# Minibinder substitutions against an AcrIIA9 family protein

The target was a Cas9 inhibitor AcrIIA9 family protein from Lachnospiraceae, possibly a single domain of it.

Target sequence: MFDLFGEMTAEEINKTAEGLKNEGDTENVYALAKENGISKEFVEMYLQGDIPALCDAMTAAVGKLDVEMGEKDVKAYSRKIPAEPIVEYLKQKAMEDEAVAVKIREKGKSLAGCLKHVESEARKKVSREKPYLADAVVYRMARDYYMKEAVK

Starting binder sequence: SNRMRRFIKNGYEDLKEIFKNEPEIIEYFKKIVDDDDLVLTEEDEKYIYSILHTKGVFPFLFLDEQ

A model of the two together, with the target as the first chain:
Amino acid sequence: MFDLFGEMTAEEINKTAEGLKNEGDTENVYALAKENGISKEFVEMYLQGDIPALCDAMTAAVGKLDVEMGEKDVKAYSRKIPAEPIVEYLKQKAMEDEAVAVKIREKGKSLAGCLKHVESEARKKVSREKPYLADAVVYRMARDYYMKEAVK
Amino acid sequence: SNRMRRFIKNGYEDLKEIFKNEPEIIEYFKKIVDDDDLVLTEEDEKYIYSILHTKGVFPFLFLDEQ
Repeated sequence: MFDLFGEMTAEEINKTAEGLKNEGDTENVYALAKENGISKEFVEMYLQGDIPALCDAMTAAVGKLDVEMGEKDVKAYSRKIPAEPIVEYLKQKAMEDEAVAVKIREKGKSLAGCLKHVESEARKKVSREKPYLADAVVYRMARDYYMKEAVK
Repeated sequence: SNRMRRFIKNGYEDLKEIFKNEPEIIEYFKKIVDDDDLVLTEEDEKYIYSILHTKGVFPFLFLDEQ
């Protein structure tokens, strides 16, 4: 995943899109957007000058999560942990708080890593007799994965 | 897979208490527990997730690994 342009922050996406647009390379603006989960409608608006940048922190974060839901590792995790509620929570938080949106695009962080973190934390708390947690607890685990500083 | 079915079966007593004021949901879960031949579709699983979500219940399906 992210094979053509690599992992990118929203700022890097926008700088790349500007360079491609200035060279008239609209085919690769569409390719950049597709790899990063940004809709064709935003590309068209951007190329027409209707919006000043291809994305912002929030649309870039939502786009990354949408693309990552298609990954094999994420699909495999969804058989054990329902990924969709976690993604919906993260999207909502990204739309409410730009700091969260920025962290979702942080290099080295991924939805698969988030689900692995949630599984690890959940295994400490659940049992065969109570194989569930309060959803707020789980959503906090997911948020904590992204918001923790990547020192290692 | 039958992971969601096993979740409901294993947690059925807890689910009865959680949904005690919604007997039609308890009856639906009971039907799932009692019918060994019932196959849950992806749509059924999405519906079950939505039901659990109304009570803030987040299920984990990995405890059936044996």

All structures and effects on binding described here came from computational prediction, not from measurement.

## The helices and loops

The first candidate combined Arg3Gln, Tyr49Thr and Phe60Thr. Binder Arg3, in helix 1, had grazed target Arg79 and Lys80, and Tyr49, in helix 3, had rested on target Pro82. Phe60, just past the binder's strand, had packed against target Ile81, Ala122, Val126, Pro131, Tyr132, Leu133 and Val138. The substitutions rendered the binder less potent in the prediction, and the starting design remained the parent sequence. Gln3 still brushed Arg79 and Thr49 still met Pro82, but Thr60 only hydrogen-bonded to the Pro131 backbone. Leaving that largely nonpolar pocket unfilled was a plausible cause, though the three effects could not be separated.

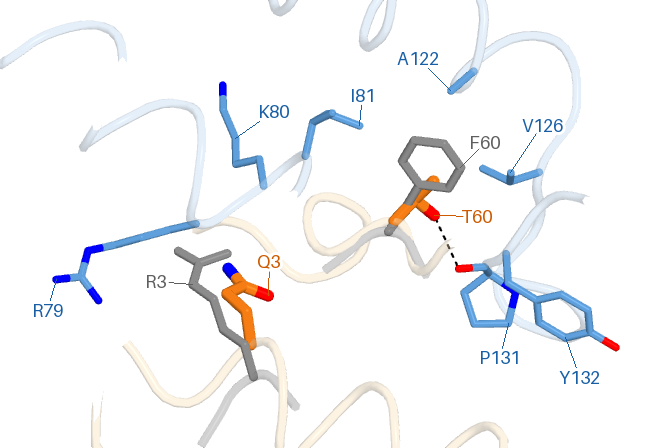
Phe60Thr and Arg3Gln near target Arg79, Ile81, Val126 and Pro131, with old side chains in gray, new ones in orange and target residues in blue. Throughout, dashed lines are the polar contacts of just the one model drawn; the text counts only contacts that most of the models share.

The next change was Asn21Glu, at a binder loop position with no steady target contact. The predicted outcome for binding was essentially no change, and it was not kept. Glu21 also stayed clear of the target, which probably left its charge little to act on.

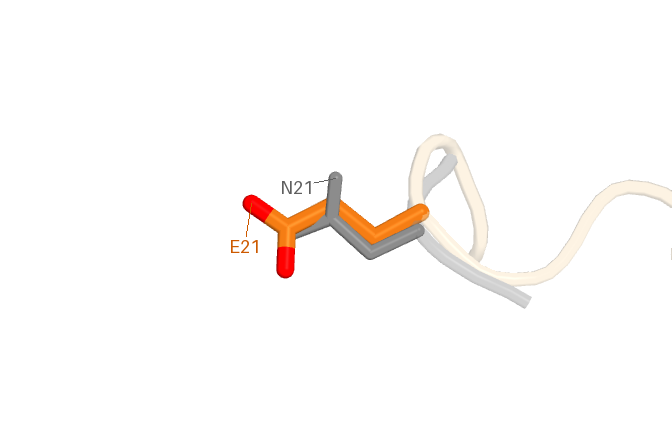
Asn21Glu, with no target residue close enough to be drawn.

## The strand and the adjoining loop

Phe58Leu altered a strand residue that had packed against target Ile81, Pro82, Ile86, Asp135, Val138 and Tyr139, with a backbone hydrogen bond to Leu133. It amounted to a downgrade in modelled binding and was dropped. Leu58 kept the backbone bond and reached Pro85, but lost both isoleucines. The smaller side chain seemed to fill this hydrophobic pocket less completely than the ring had.

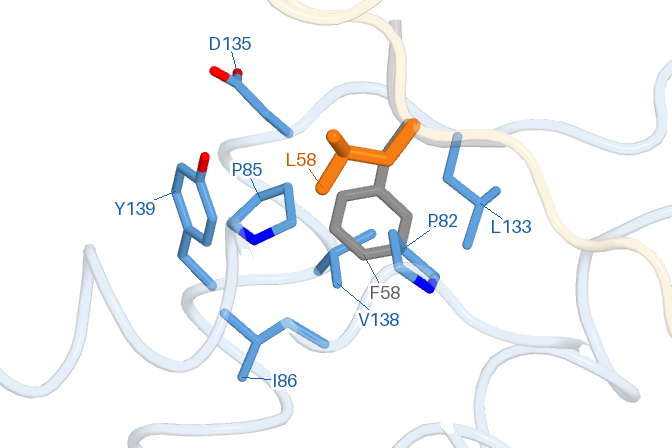
Phe58Leu among target Pro82, Pro85, Ile86, Val138 and Tyr139.

Leu61Asp replaced a loop residue that had both packed on target Lys80 and paired with its backbone. With this substitution, the complex was predicted to be less stable, so the parent sequence stood. Asp61 kept only the backbone bond and formed no salt bridge, while binder Leu63 came away from target Val126, Ser127 and Pro131. Nonpolar contact with the lysine's long carbon chain may have helped hold the binder's tail in place.

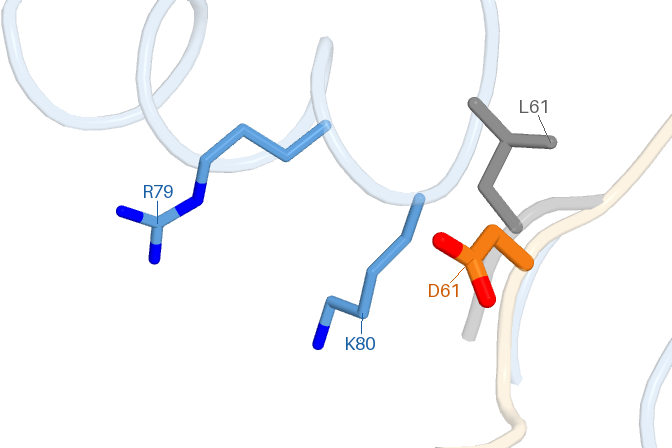
Leu61Asp beside target Arg79 and Lys80.

Val57Trp enlarged a strand residue that had lain against target Tyr132. It rendered the binder far less potent in the model and was discarded. Trp57 still touched Tyr132, but binder Asp14 stopped packing on that tyrosine and Pro59 left target Pro82. The bulky indole probably disturbed the seating of the strand and helix 1.

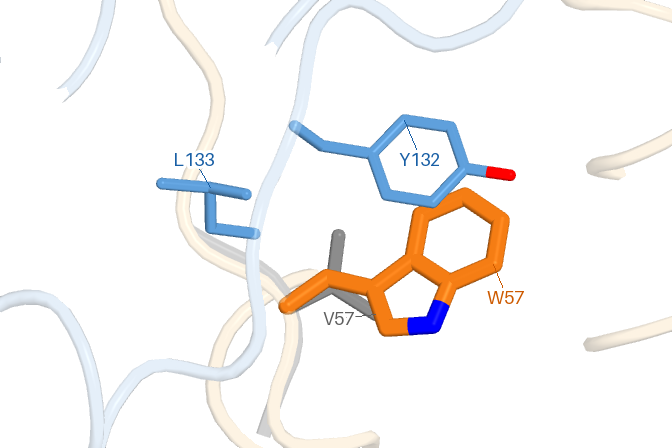
Val57Trp next to target Tyr132 and Leu133.

Another change to the strand was Pro59Trp, where the proline had rested on target Pro82. The computed outcome was a steep decline in binding, and it was not adopted. The model could not place this binder with confidence, so its contacts offered no explanation. Proline's compact size or its restraint on the backbone may have mattered.

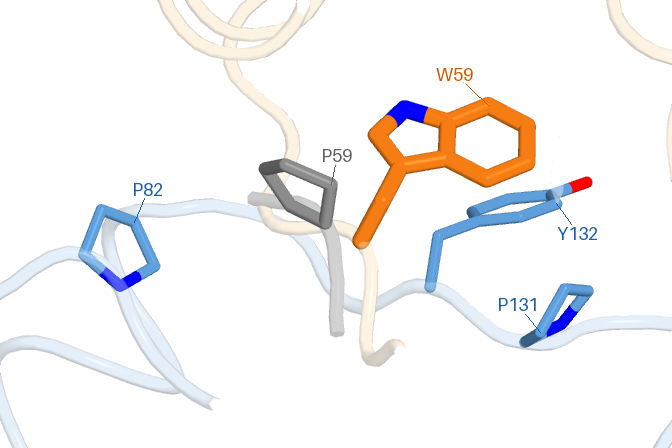
Pro59Trp with target Pro82, Pro131 and Tyr132.

## Helix 3

Tyr49Ile exchanged the aromatic ring on target Pro82 for a branched aliphatic side chain. This counted as an upgrade to predicted binding, and the candidate became the parent sequence. Ile49 kept the Pro82 contact, and binder Phe58 now also reached target Pro85. A more compact hydrophobic residue may have let the neighboring pocket close more snugly.

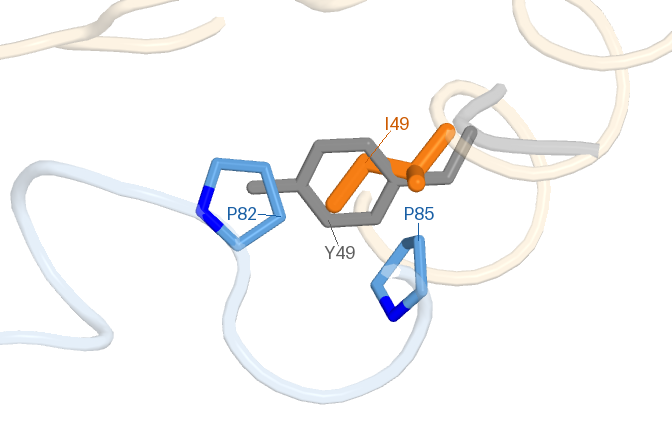
Tyr49Ile beside target Pro82 and Pro85.

Leu52Phe modified a helix 3 residue that had made no lasting contact with the target. Once the binder acquired it, the modelled complex was much less stable, and it was rejected. Phe52 did not engage the target either, and the only gain was a hydrogen bond from the backbone of binder Leu63 to target Arg128. The contacts did not explain the result, though the ring may have upset the binder's own packing.

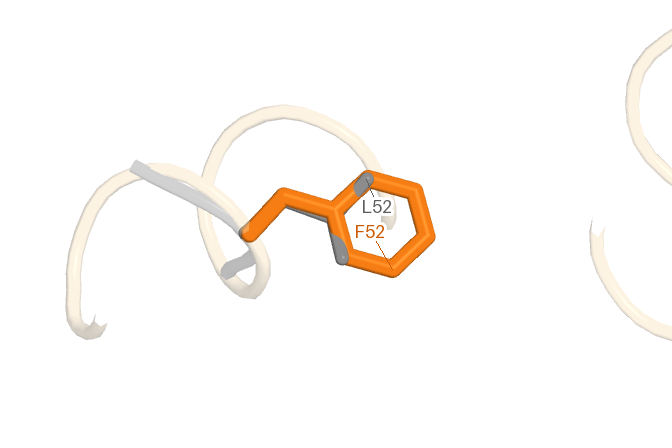
Leu52Phe, with no target residue within drawing range.

His53Ser removed a side chain that, in the parent sequence, had hydrogen-bonded to target Tyr139. It made the binder more potent in the prediction and was carried forward alongside Ile49. Ser53 only grazed target Asp135, so no new contact accounted for the gain. Accommodating the histidine may have cost more than its hydrogen bond returned.

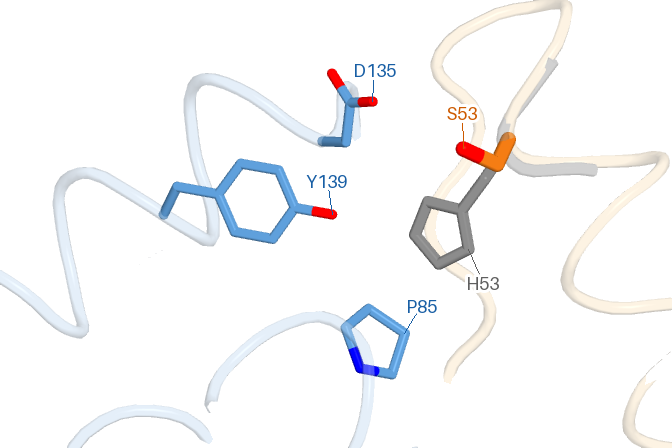
His53Ser near target Pro85, Asp135 and Tyr139.

## The hydrophobic pockets and their edges

Three changes were made together: Phe58Tyr, Phe60Thr and Glu65Asp. The phenylalanines had filled the target pockets around Ile86 and Val126, respectively, while Glu65 in the tail had no steady partner in this parent sequence. The outcome was a large decline in predicted binding, and none was kept. Tyr58 paired with the backbone of target Pro131 instead of Leu133, Thr60 moved to target Arg79, and Asp65 formed a salt bridge with target Arg123. The strand had apparently slipped out of register, perhaps because both anchors had become more polar.

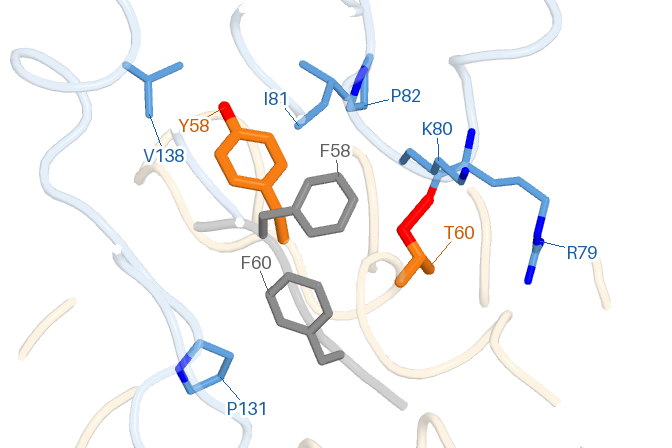
Phe58Tyr and Phe60Thr near target Arg79, Ile81, Pro82, Pro131 and Val138, with the old binder laid onto the new pose.

Phe7Ala trimmed a helix 1 residue that had covered target Pro131 and Tyr132. It was a downgrade to computed binding and was set aside. Ala7 only skimmed Pro131, and binder Pro59 lost target Pro82. New contacts with target Arg79 and Arg128 elsewhere apparently did not make up for the missing aromatic surface.

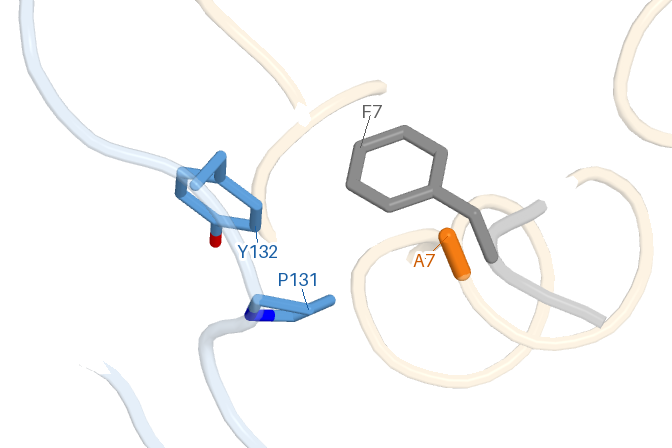
Phe7Ala facing target Pro131 and Tyr132.

Leu61Glu revisited the leucine that had packed on target Lys80 and bonded to its backbone. With glutamate there, the complex was expected to be less stable, and the leucine stayed. Like aspartate, Glu61 retained just the backbone bond, and binder Leu63 lost target Ser127 and Pro131. The two acids together suggested that hydrophobic packing served this site better than a complementary charge.

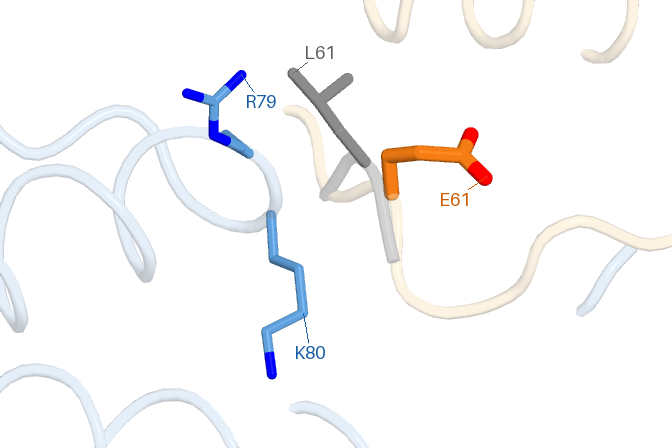
Leu61Glu alongside target Arg79 and Lys80.

Ile49Leu swapped the residue on target Pro82 for its isomer. It left the binder neither more nor less potent in the model, so Ile49 was retained. Leu49 made the same contact, suggesting that the branching pattern mattered little for an aliphatic residue of this size.

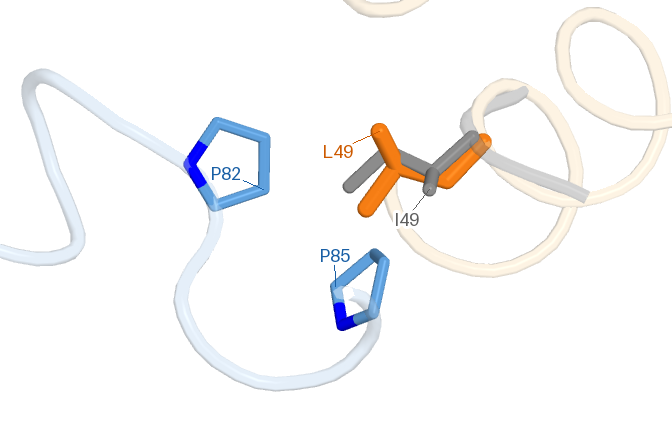
Ile49Leu against target Pro82 and Pro85.

The next candidate carried Gly11Ala, Phe60Leu and Leu63Val. Gly11 in helix 1 had made no steady contact, Phe60 had occupied the pocket around target Val126, and Leu63 had lain on target Val126, Ser127 and Pro131. The predicted outcome was an improvement in binding, and all three entered the parent sequence. Ala11 now packed on target Pro131 and Tyr132. Leu60 gave up target Ile81 and Val138 but kept its other contacts, Val63 lost only Ser127, and binder Asp64 settled against target Arg128. Alanine may have added surface and steadied the helix while the smaller residues fitted adequately, but no single substitution could be credited.

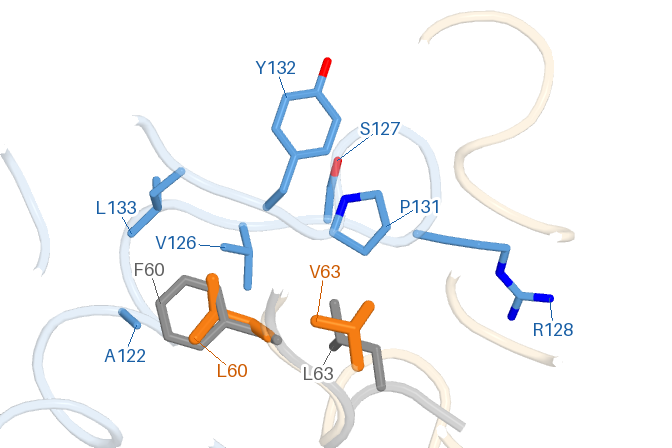
Phe60Leu and Leu63Val with target Ala122, Val126, Ser127, Pro131, Tyr132 and Leu133.

Ser53Gln, Phe58Trp and Phe62His were then combined. Ser53 had grazed target Asp135, Phe58 had filled its pocket, and loop residue Phe62 had spanned target Lys80, Ile81, Glu119, Ala122, Arg123 and Val126. The set was a major downgrade to modelled binding and was discarded. Gln53 made only glancing contacts and Trp58 kept all the phenylalanine's partners, but His62 held only Lys80, and binder Leu61 detached from that lysine. The loss of packing at position 62 was a likely contributor, although strain from the larger residues could not be excluded.

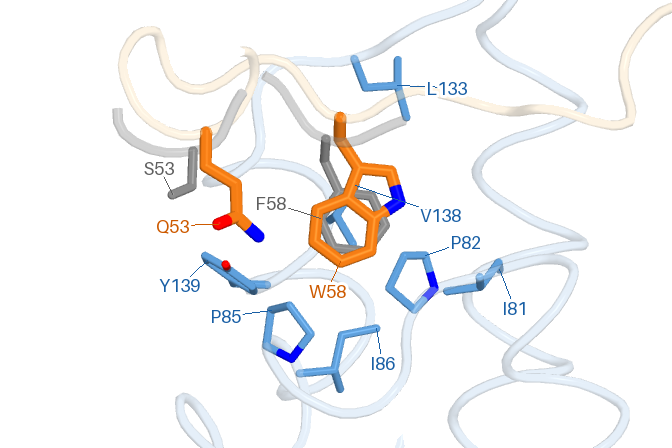
Phe58Trp and Ser53Gln near target Ile81, Pro82, Pro85, Ile86, Val138 and Tyr139.

## Helix 1 with the strand and tail

Arg3Lys, Val57Phe and Phe62Asp came next. Arg3 had packed on target Arg79, Val57 on target Tyr132, and Phe62 across the patch between target Lys80 and Val126. With all three, the predicted complex was less stable, and the parent sequence was unchanged. Lys3 only brushed Arg79, while Phe57 stayed on Tyr132. Asp62 touched Lys80 and formed a salt bridge with target Arg123, but sat near the like charge of target Glu119. Binder Leu60 also lost packing on target Pro131, Tyr132 and Leu133. Lost hydrophobic contact, charge repulsion and bulk at position 57 could each have contributed.

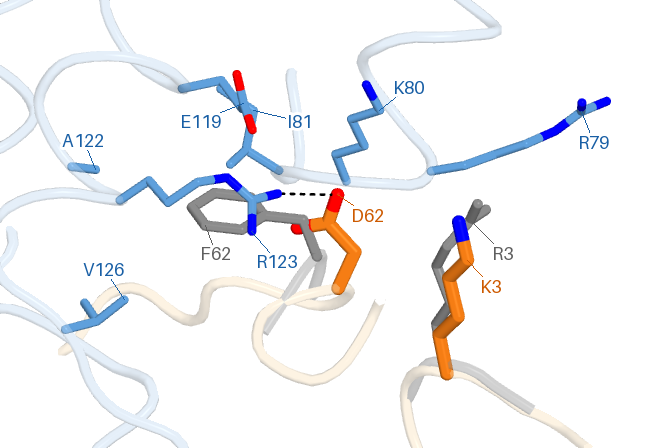
Phe62Asp and Arg3Lys with target Arg79, Lys80, Glu119, Arg123 and Val126.

Another candidate joined Asn10Leu, Asp14Ser and Pro59Asp. In helix 1, Asn10 had skimmed target Arg128, Glu129 and Pro131, and Asp14 had packed on and hydrogen-bonded to target Tyr132. Pro59 had sat on target Pro82. The substitutions rendered the binder far less potent by prediction and were dropped. Leu10 had no steady contact, Ser14 touched Tyr132 without the hydrogen bond, and Asp59 remained on Pro82. Binder Ala11, Leu60 and Leu61 each lost a packing contact. The missing bond or a charge replacing the proline may have loosened the interface, but neither was tested alone.

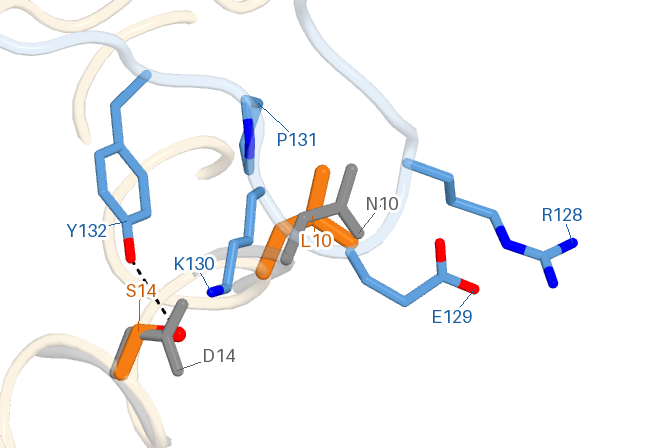
Asp14Ser and Asn10Leu near target Arg128, Glu129, Pro131 and Tyr132.

The change Ala11Pro affected the small helix 1 residue lying on target Pro131 and Tyr132. Its computed outcome was a decline in binding, so alanine stayed. Pro11 kept both contacts, which left the result unexplained by packing. Proline lacks a backbone amide hydrogen and may have distorted the helix.

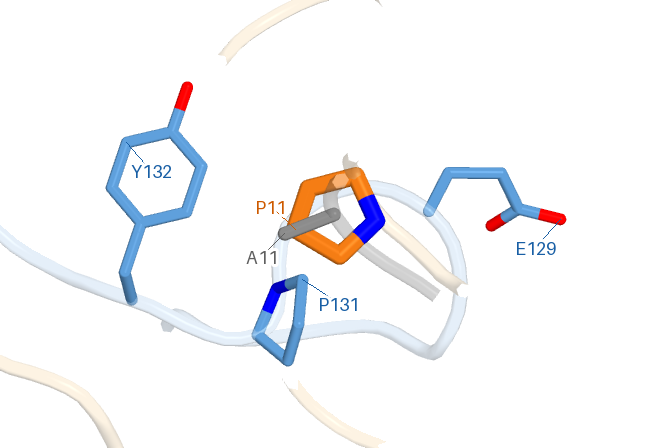
Ala11Pro beside target Glu129, Pro131 and Tyr132.

Arg3Glu reversed the charge of the residue resting on target Arg79. It was roughly neutral for predicted binding and was not carried forward. Glu3 formed a salt bridge with Arg79, and binder Glu65 formed one with target Arg123. Such pairs at the rim probably gained little over their interactions with water.

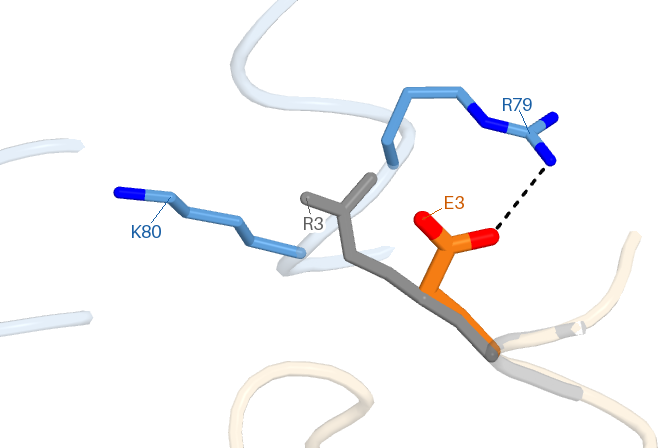
Arg3Glu near target Arg79 and Lys80.

## The interface as a whole

The best design carried Gly11Ala, Tyr49Ile, His53Ser, Phe60Leu and Leu63Val. It was predicted to bind far better than the starting design, with a confidently modelled interface.

Final binder sequence: SNRMRRFIKNAYEDLKEIFKNEPEIIEYFKKIVDDDDLVLTEEDEKYIISILSTKGVFPLLFVDEQ

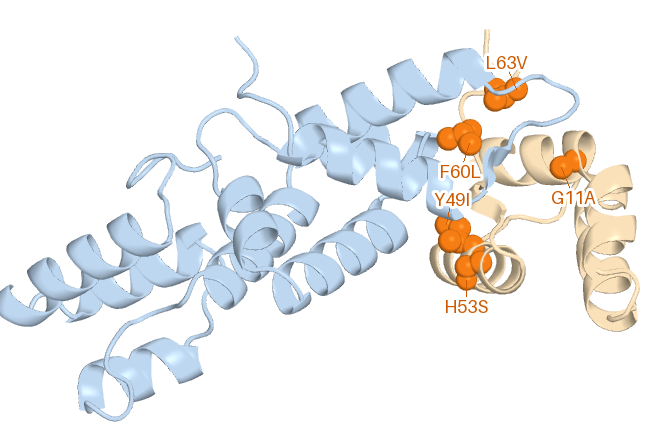
The whole final complex, with the target in pale blue, the binder in pale orange and side chains that differ from the start as orange spheres.

The predictions favored a binder strand and flanking loops held in register, with binder residues 56, 58, 60 and 61 making backbone bonds to target Asp135, Leu133, Pro131 and Lys80, respectively. Hydrophobic side chains carried the packing: phenylalanine at 58 and 62, leucine at 61, and leucine or phenylalanine at 60. Compact Val57 and Pro59 were preferred to every replacement tried, and valine sufficed at 63.

In the binder's helices, the predictions favored Phe7 and Ala11 over target Pro131 and Tyr132, with Asp14 hydrogen-bonded to that tyrosine. They also favored isoleucine or leucine at 49 against target Pro82, and a small serine at 53.

They argued against large aromatics at 52, 57 and 59, proline at 11, and acids at 61. Polar residues at 60 and 62 also appeared unfavorable, though only tested in combinations. Added salt bridges brought no evident gain in predicted binding, whereas filling the target's nonpolar pockets without crowding them seemed to matter most.